# Side-chain replacements in a minibinder against an ester cyclase

The target was an ester cyclase from Pseudonocardiaceae, or possibly one domain of it.

Target sequence: MADGGLADFEAVIHPRARNREASHEPADCRGSGPAAFHASALWLRGAFADVRWDTGEAVADGDLVVLHTTMSGRHVGVFVSYDEAGSVESAMPPTGKSFAVTQTHWFRVAEGKVVEHWANRDDLTLAKQLGWVPPSP

The site combined a stretch of β-strands with neighbouring proline-containing loops, and its partner was a 76-residue minibinder.

Starting binder sequence: MILEEREVGETEYEEGDYRYKYRTFVFSFELPDGKIYYTEWEQEHEYDINDPDDDDYYWIIGVEYISKEEFEEKIQ

Predicted complex (target, then binder):
């Protein structure tokens, strides 16, 4: 889903789906349904080029699907974070650095569509790779 | 999004086999809501004098918002 349009999200995202990972994203990302998920993808593409998720492991049990992935990309735009009121909180200039970090993505599925999403992310390693913090000692 | 960026400061020194470079930039950017933001940021670059192609050893020291007036003064 690195470069899909809104119709692609409507095919897989339930109209009332909730993305629990949308904190610090633009306000448009914090609603429900395909438009909110699409807004999150656009926000990521504002900061990163060549974004991919490569699945290493996948498991499912009932309505729960879990993907352990490697997210990769290149930091070529401004990465903007937002506070809970929807105002700009921080802005990280592009460093030009490439990254590849693991993430575990959790999806609850109903009626063949995603109804809820959350994740565990290695954001410290990401920050180190992007040049937002000094390299590990 | 409209970006203007200018390097406005640079210092460097050598110690042992390493060179240390500190670069200061100002930049502006526009978000989809039409607001424009002005920032100043500083980069630290540390590299081995005998391996100048090692671009992975730099990072952002800090980023600060500045006024439009300060930005305009610095890009002149």
């Amino acid at each position: 889903m690195a470069d899909g349009g809104l119709a692609d999200f409507e095919a897989v995202i339930h109209p009332r789906a909730r993305n629990r990972e949308a904190s610090h994203e633009p306000a448009d990302c914090r609603g429900s349904g395909p438009a909110a998920f699409h807004a999150s993808a656009l926000w990521l593409r504002g900061a990163f080029a060549d974004v991919r998720w490569d699945t290493g492991e996948a498991v499912a049990d009932g309505d729960l699907v879990v993907l352990h992935t490697t997210m990769s990309g290149r930091h070529v735009g401004v990465f903007v974070s937002y506070d809970e009121a929807g105002s700009v909180e921080s802005a990280m200039p592009p460093t030009g650095k490439s990254f590849a970090v693991t993430q575990t993505h959790w999806f609850r599925v109903a009626e063949g569509k995603v109804v809820e999403h959350w994740a565990n992310r290695d954001d410290l390693t990401l920050a180190k790779q992007l040049g937002w913090v000094p390299p590990s000692p | 999004m409209i970006l203007e960026e200018r390097e406005v400061g640079e210092t460097e020194y050598e110690e042992g086999d390493y060179r240390y470079k500190y670069r200061t930039f100002v930049f502006s950017f526009e978000l989809p809501d039409g607001k424009i933001y002005y920032t100043e940021w500083e980069q630290e670059h540390e590299y081995d004098i005998n391996d100048p192609d090692d671009d992975d050893y730099y990072w952002i020291i800090g980023v600060e918002y500045i006024s439009k007036e300060e930005f305009e003064e610095k890009i002149q």

Initially, the binder's second and third strands lay against target Val78, Val80, Tyr82, Val88, Ala91 and Pro93. Its fourth strand reached the target segments from Met92 to Lys97 and from Gly131 to Pro135.

All structures and binding changes here came from computational prediction, not measurement. Each candidate was made from the baseline, the best design up to that point, and compared with it.

## Trp59 to Ile

Binder Trp59, on the fourth strand, rested against target Gly131, Val133, Pro134 and Pro135. With Ile in its place, the binder's hold was predicted to loosen, and the starting design was kept. The candidate could not be placed reliably, so it is only an inference that this loop needed a broad ring against it.

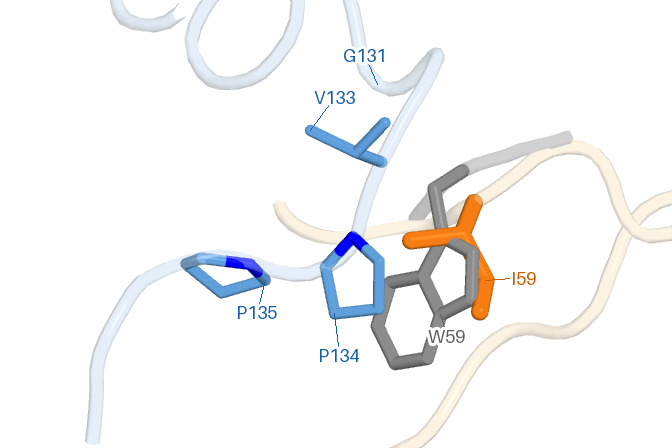
Binder Trp59 to Ile, with the old side chain gray, the new one orange, and target Gly131, Val133, Pro134 and Pro135 blue. Throughout, dashed lines are the polar contacts of just the one model drawn; a bond that most other predictions lack is treated as absent in the text.

## Tyr65 to Leu

Further along that strand, Tyr65 only grazed target Val88, Glu89, Ser90 and Ala91. Incorporating Leu boosted predicted affinity greatly, and this candidate became the baseline. Leu65 settled against target Val88 and Glu89, while binder Val63 gained contact with target Met92. The smaller aliphatic side chain probably let the strand seat more closely.

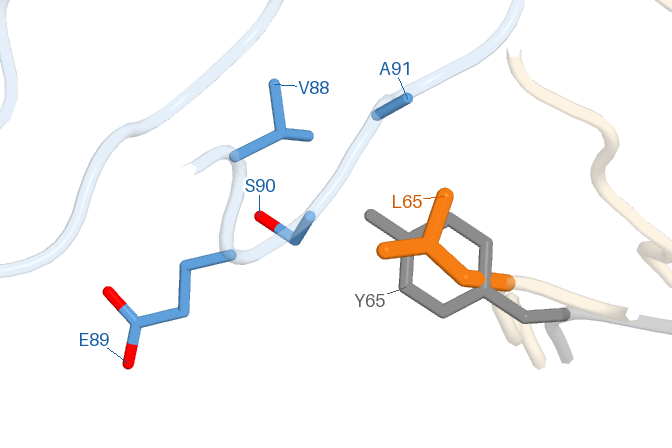
Binder Tyr65 to Leu beside target Val88, Glu89, Ser90 and Ala91.

## Leu31 to Ala and Pro32 to Asn

In this baseline, Leu31 on the second strand brushed target Val80, Tyr82 and Val88, and the loop residue Pro32 had no consistent partner. The modelled complex with Ala31 and Asn32 was tighter than the baseline's, and both replacements were carried forward.

Asn32 lay against target Pro26 and Tyr82, hydrogen bonding to the tyrosine through both backbone and side chain, while Ala31 stayed marginal. Those bonds offered a plausible explanation, although the two replacements were not tested separately.

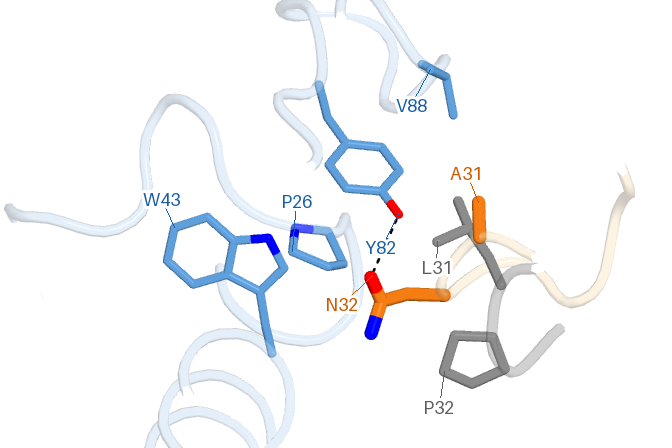
Binder Pro32 to Asn and Leu31 to Ala near target Pro26, Trp43, Tyr82 and Val88, with the old binder superimposed on the new pose.

## Gln43 to Glu and Glu46 to Arg

Neither of these third-strand binder residues had a lasting target contact. With both replaced, the predicted hold loosened, and the pair was dropped. The new side chains made no steady contact either, but binder Ile60 lost target Trp132. Nothing at the replaced positions explained the result.

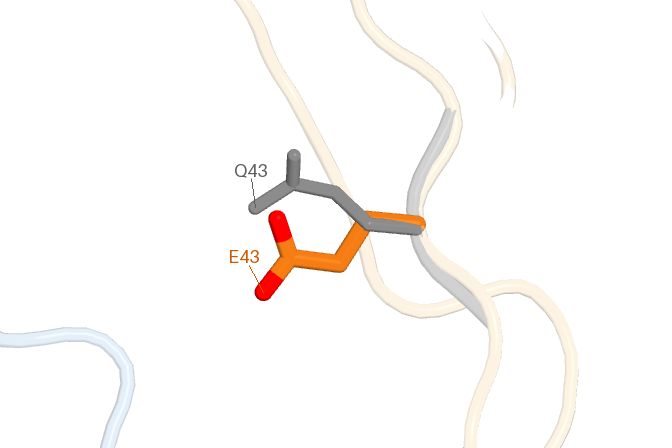
Binder Gln43 to Glu, with no target residue near enough to draw.

## Tyr37 to Lys and Val63 to Ser

Tyr37, on the third strand, covered target Val88, and Val63, on the fourth, met target Met92 and Pro93. Incorporating Lys and Ser reduced predicted affinity, so the baseline stood. Lys37 still reached Val88, whereas Ser63 traded its packing for a hydrogen bond to the backbone of target Ala91. That bond may have been poor compensation for lost nonpolar contact, though the lysine could also have contributed.

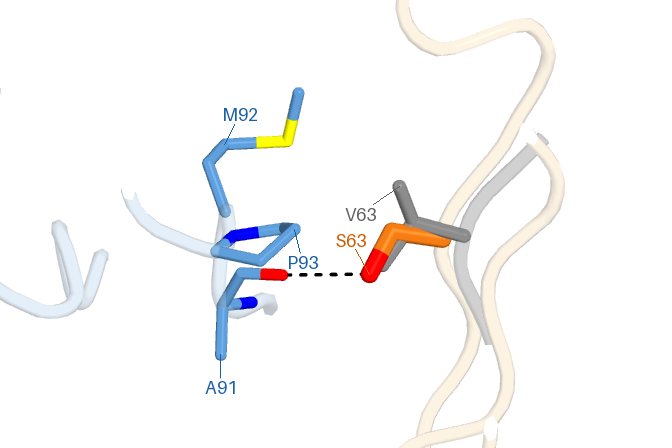
Binder Val63 to Ser beside target Ala91, Met92 and Pro93.

## Phe29 to Met, Asn32 to Val, Tyr37 to Met and Leu65 to Lys

Phe29, on the second strand, sat over target Val78, Val80 and Ala91. Asn32 bonded to target Tyr82, and Tyr37 and Leu65 shared target Val88. This candidate was predicted to bind far less tightly than the baseline and was discarded.

Met29 missed Ala91, although Met37 picked it up. Val32 made no hydrogen bonds, and Lys65 only skimmed the surface. Several losses probably added together.

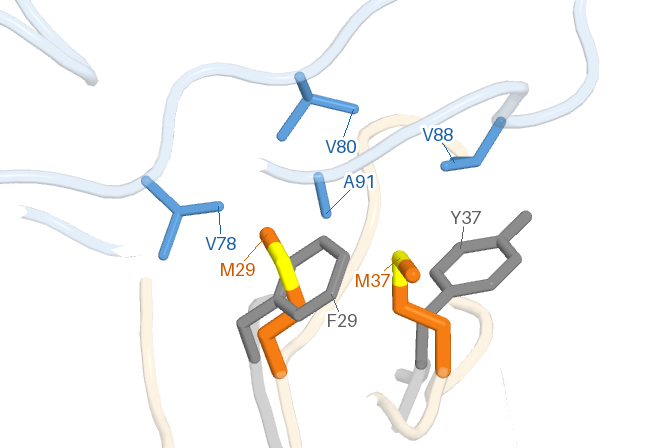
Binder Phe29 to Met and Tyr37 to Met with target Val78, Val80, Val88 and Ala91.

## Trp41 to Phe and Trp59 to Phe

Trp41, on the third strand, leaned on target Pro93, and Trp59 lay along the target loop from Gly131 to Pro135. With Phe at both positions, the predicted hold stayed about the same, and the baseline was retained. Each smaller ring kept its predecessor's partners. Set beside the Ile result, this suggested that position 59 needed an aromatic face more than tryptophan itself.

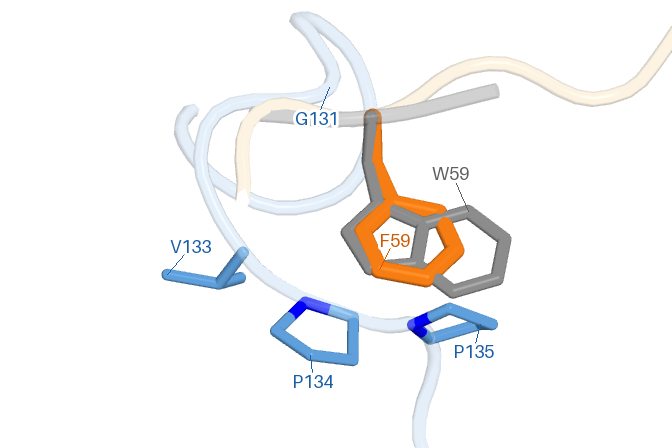
Binder Trp59 to Phe against target Gly131, Val133, Pro134 and Pro135.

## Tyr37 to His and Asp54 to Glu

Tyr37 contacted target Val88, while the binder's loop residue Asp54 had no regular partner. Incorporating His and Glu left predicted affinity essentially unaltered, and the candidate was not adopted. His37 kept the Val88 contact and Glu54 found none, so another ring seemed acceptable at 37. Elsewhere, Leu65 gained target Glu89 and Asn32 lost its packing against target Tyr82.

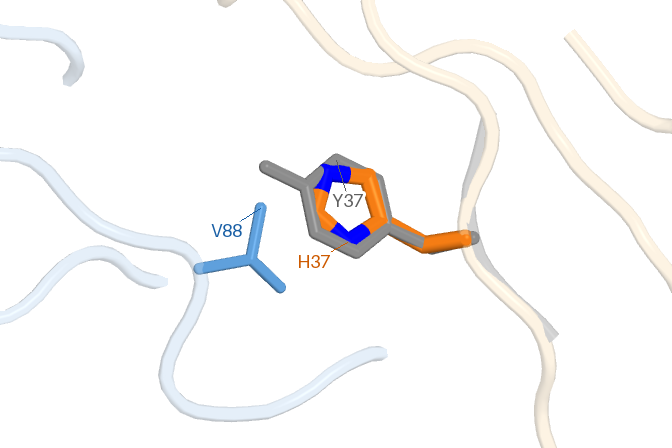
Binder Tyr37 to His next to target Val88.

## Phe29 to Arg and Val63 to Ala

Phe29 covered target Val78, Val80 and Ala91, and Val63 touched target Met92 and Pro93. The candidate carrying Arg and Ala was computed to bind far less tightly and was set aside. No dependable pose emerged. Putting a charge on a nonpolar patch while trimming another hydrophobic contact was a likely cause.

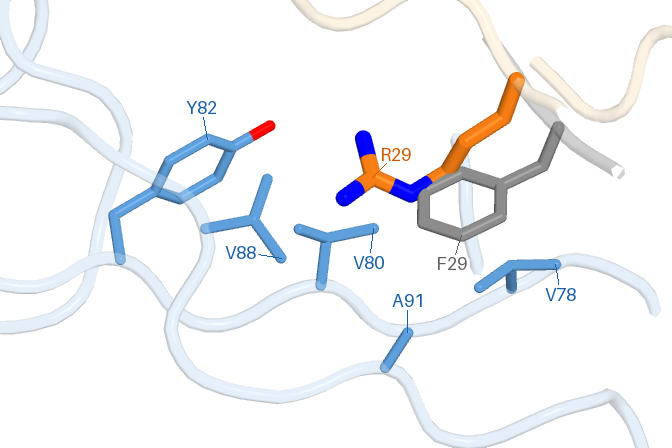
Binder Phe29 to Arg with target Val78, Val80, Tyr82, Val88 and Ala91.

## Phe27 to Tyr, Tyr37 to Phe, Tyr57 to Gln and Leu65 to Ile

Phe27, on the second strand, bridged target Val78 and Pro93, and Tyr57, on the fourth, met target Pro135. Tyr37 and Leu65 both touched target Val88. With all four replacements present, the modelled hold loosened sharply, and none was kept.

Tyr27 added a hydrogen bond to the backbone of target Ala91, and Phe37 retained Val88. However, Gln57 and Ile65 made only glancing contacts, and Asn32 lost packing against target Tyr82. The thinner packing may have outweighed the new bond.

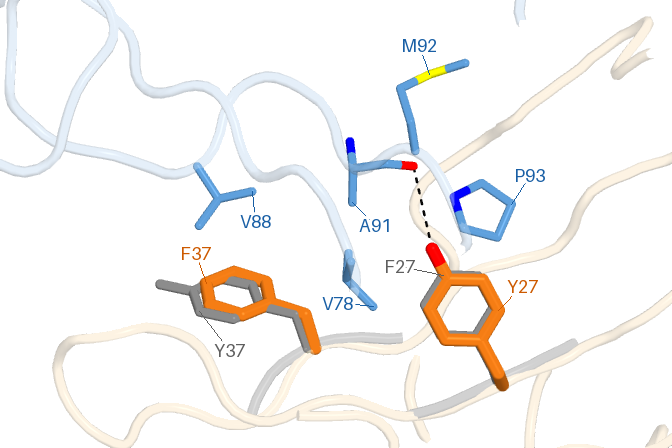
Binder Phe27 to Tyr and Tyr37 to Phe among target Val78, Val88, Ala91, Met92 and Pro93.

## Leu65 to Val

Leu65 rested on target Val88. Incorporating Val reduced predicted affinity, so Leu stayed. Val65 scarcely reached target Val88 and Glu89, and binder Ile60 lost target Thr95 and Trp132. The β-branched side chain was probably too short to seat the strand as leucine did.

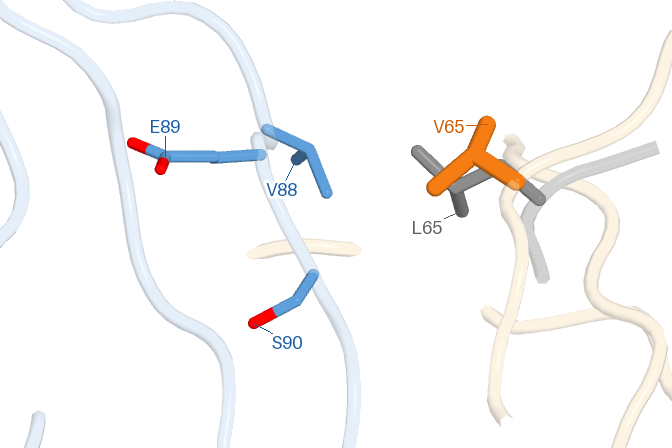
Binder Leu65 to Val beside target Val88, Glu89 and Ser90.

## Phe29 to Trp and Ile60 to Gln

Phe29 occupied the patch around target Val80. Ile60, on the fourth strand, nestled among target Met92, Pro93, Thr95 and Trp132, with a main-chain hydrogen bond to Gly131. The predicted complex was far weaker than the baseline's, and the candidate was rejected.

Gln60 kept that bond and added one to the Pro93 backbone, but lost Met92 and Trp132. Trp29 extended to target Val88, while binder Phe27 and Asn32 lost contacts. Either polarity at 60 or crowding at 29 could have been responsible.

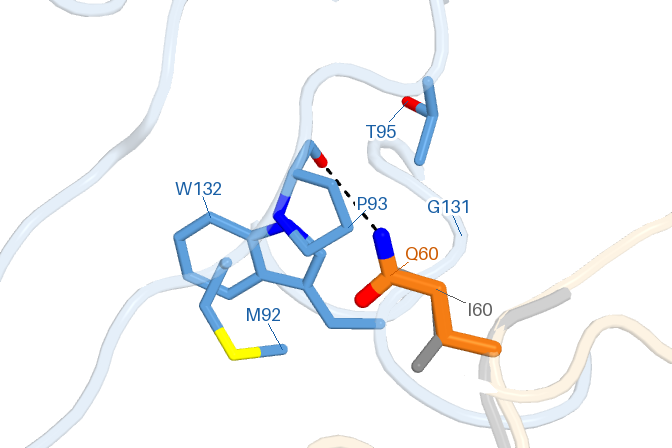
Binder Ile60 to Gln among target Met92, Pro93, Thr95, Gly131 and Trp132.

## Asp33 to Glu

The binder's loop residue Asp33 lightly touched target Tyr82 and Val88. With Glu there, the hold was predicted to loosen, and Asp was retained. Glu33 made the same faint contacts, but neighbouring Asn32 lost its packing and side-chain hydrogen bond with Tyr82. Since the charge was unchanged, the extra length presumably disturbed the loop.

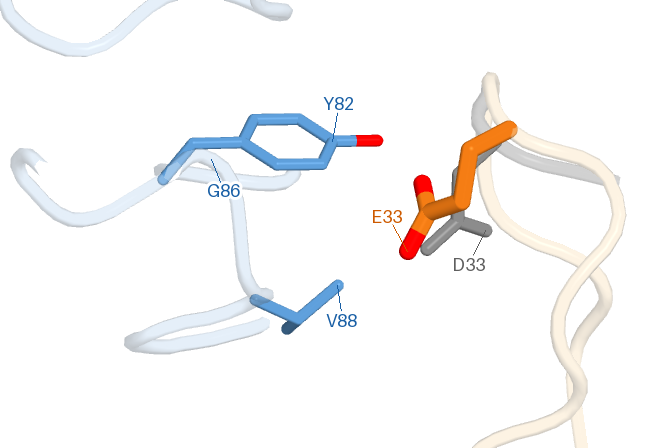
Binder Asp33 to Glu near target Tyr82, Gly86 and Val88.

## Tyr58 to Asp and Ile60 to Thr

On the fourth strand, Tyr58 bonded to the backbone of target Thr95 and lay along Lys97, while Ile60 sat among target Met92, Pro93, Thr95 and Trp132. Incorporating Asp and Thr lowered computed affinity, leaving the baseline in place.

Asp58 formed a salt bridge and a backbone hydrogen bond with Lys97. Thr60 kept the bond to target Gly131 but packed only against Met92. The ion pair apparently did not repay the lost packing.

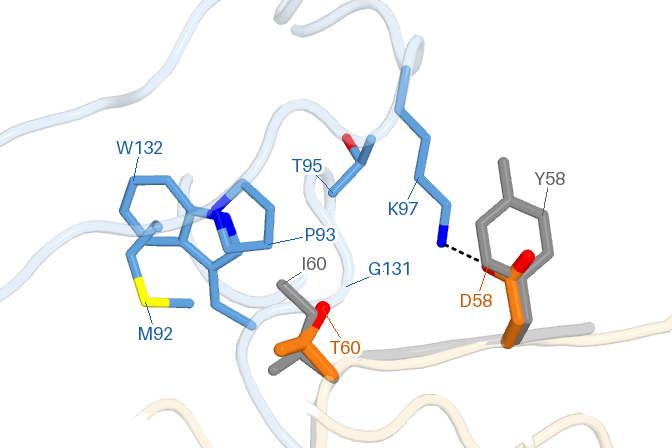
Binder Ile60 to Thr and Tyr58 to Asp with target Met92, Pro93, Thr95, Lys97, Gly131 and Trp132.

## Tyr22 to Asp

Tyr22, on the binder's second strand, had no persistent target contact. The Asp candidate was predicted to bind about as tightly as the baseline and was not carried forward. Asp22 also lacked a partner, which probably explained why so large a chemical change mattered so little.

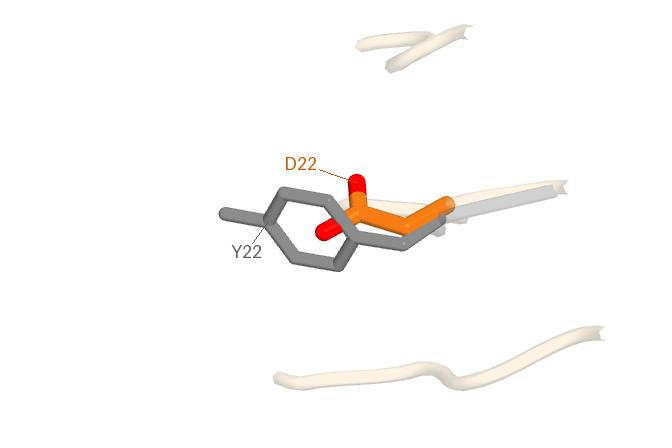
Binder Tyr22 to Asp, with no target residue within drawing distance.

## Asn32 to Met, Trp41 to Gln, Tyr57 to Met and Trp59 to Met

Asn32 bonded to target Tyr82, Trp41 covered target Pro93, and Tyr57 and Trp59 met the target loop around Pro135. With these four replaced, the predicted hold weakened greatly, and the baseline stood.

Met32 shifted to target Leu42 and Trp43, the other new side chains made little or no contact, and binder Phe27 and Ile60 lost partners too. Stripping the rings from the target's prolines probably contributed.

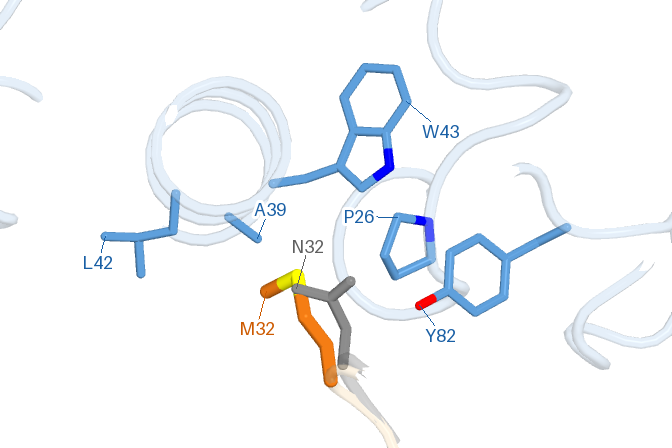
Binder Asn32 to Met near target Pro26, Ala39, Leu42, Trp43 and Tyr82.

## Phe27 to Tyr, Phe29 to Tyr, Asn32 to Phe and Ile60 to Val

The two phenylalanines covered target Val78, Val80, Ala91 and Pro93, Asn32 engaged target Pro26 and Tyr82, and Ile60 reached from target Met92 to Trp132. The modelled complex was much less tight than the baseline's, and the candidate was dropped.

Tyr27 again bonded to the Ala91 backbone, but Tyr29 lost Val80. Phe32 left Tyr82 for target Ala39, Leu42 and Trp43, and Val60 missed target Thr95 and Trp132. The new contacts seemed not to make up for the old, though no single replacement could be blamed.

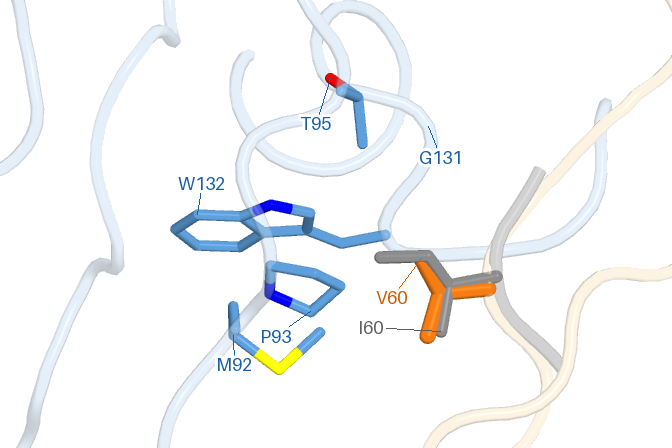
Binder Ile60 to Val among target Met92, Pro93, Thr95, Gly131 and Trp132.

## Glu5 to Pro, Phe27 to Met, Tyr37 to His and Thr39 to Leu

Glu5, in a binder loop, had no stable partner. Phe27 touched target Val78 and Pro93, Tyr37 met target Val88, and Thr39, on the third strand, grazed target Ala91. Incorporating all four replacements boosted predicted affinity, making this the baseline.

Leu39 packed against Ala91 and Pro93, and Met27 kept the old partners while adding target Pro94, which Pro5 also brushed. His37 stayed on Val88. Elsewhere, Ala31 closed on target Tyr82, Asn32 lost its side-chain bond to it, and binder Ile2 lost target Val78 and Pro94. Fuller coverage around the target's prolines was a plausible reason, but no replacement was isolated.

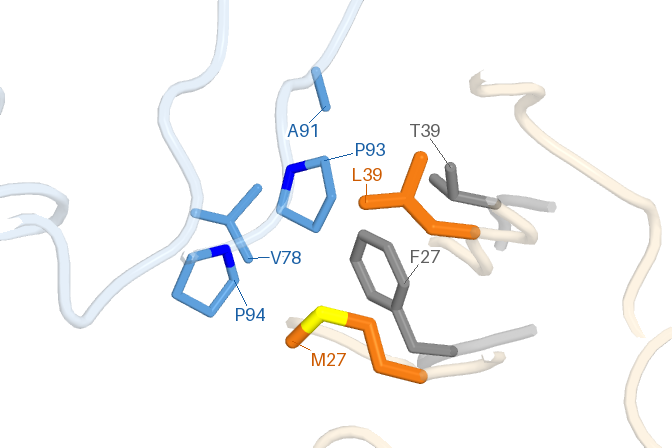
Binder Phe27 to Met and Thr39 to Leu with target Val78, Ala91, Pro93 and Pro94.

## Phe29 to Leu, Asp33 to Asn, Asp56 to Ser and Leu65 to Phe

Phe29 still covered target Val78, Val80 and Ala91, and the loop residue Asp56 bonded through its backbone to target Lys97. Asp33 and Leu65 made only light contacts around target Val88. With the four replacements present, the hold was predicted to loosen, and they were not kept.

Ser56 preserved the backbone bond, Asn33 remained peripheral, and Phe65 lay against target Val88, Ser90 and Ala91. However, Leu29 lost Ala91, and binder Met27 and Leu39 both lost target Pro93. Contact at the edge may have come at the expense of central packing.

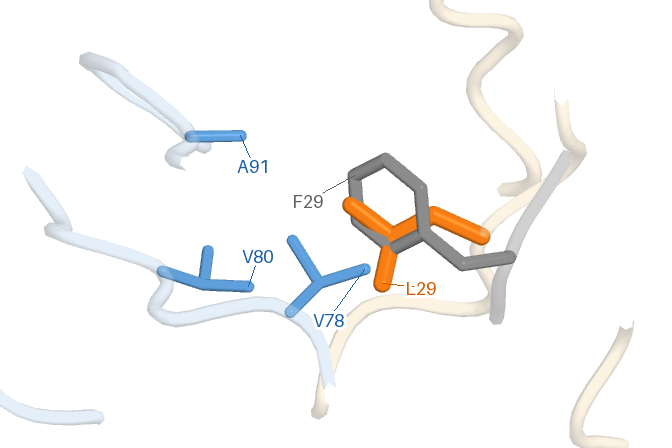
Binder Phe29 to Leu over target Val78, Val80 and Ala91.

## The resulting design and the target's preferences

The best design overall carried Glu5 to Pro, Phe27 to Met, Leu31 to Ala, Pro32 to Asn, Tyr37 to His, Thr39 to Leu and Tyr65 to Leu. It was predicted to bind far better than the start, with a confidently modelled interface.

Final binder sequence: MILEPREVGETEYEEGDYRYKYRTFVMSFEANDGKIHYLEWEQEHEYDINDPDDDDYYWIIGVELISKEEFEEKIQ

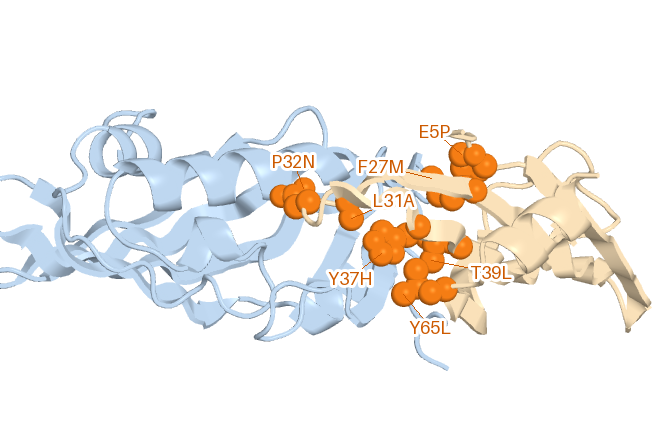
The whole final complex, with the target pale blue, the binder pale orange and side chains that differ from the start as orange spheres.

The predictions favored continuous nonpolar cover over target Val78, Val80 and Ala91 to Pro94, supplied by binder Met27, Phe29, Leu39, Val63 and an aromatic residue at 41. On the fourth strand, they favored Ile60 between target Met92 and Trp132, rings at 57 and 59 against the target loop ending in Pro135, and Tyr58 along target Lys97. At the edge, they favored Asn32 beside target Tyr82, flanked by Ala31 and Asp33, with Tyr or His at 37 over target Val88. The clearest single preference was for a medium-sized aliphatic side chain at 65, where Leu outperformed both Tyr and Val.

The predictions argued against charged or polar side chains at binder positions 29, 60 and 63, hydrophobic ones at 32, removing the ring at 59 and lengthening Asp33, although most of this evidence came from combined replacements. Candidates that gained a hydrogen bond or salt bridge while giving up hydrophobic packing repeatedly had weaker predicted binding.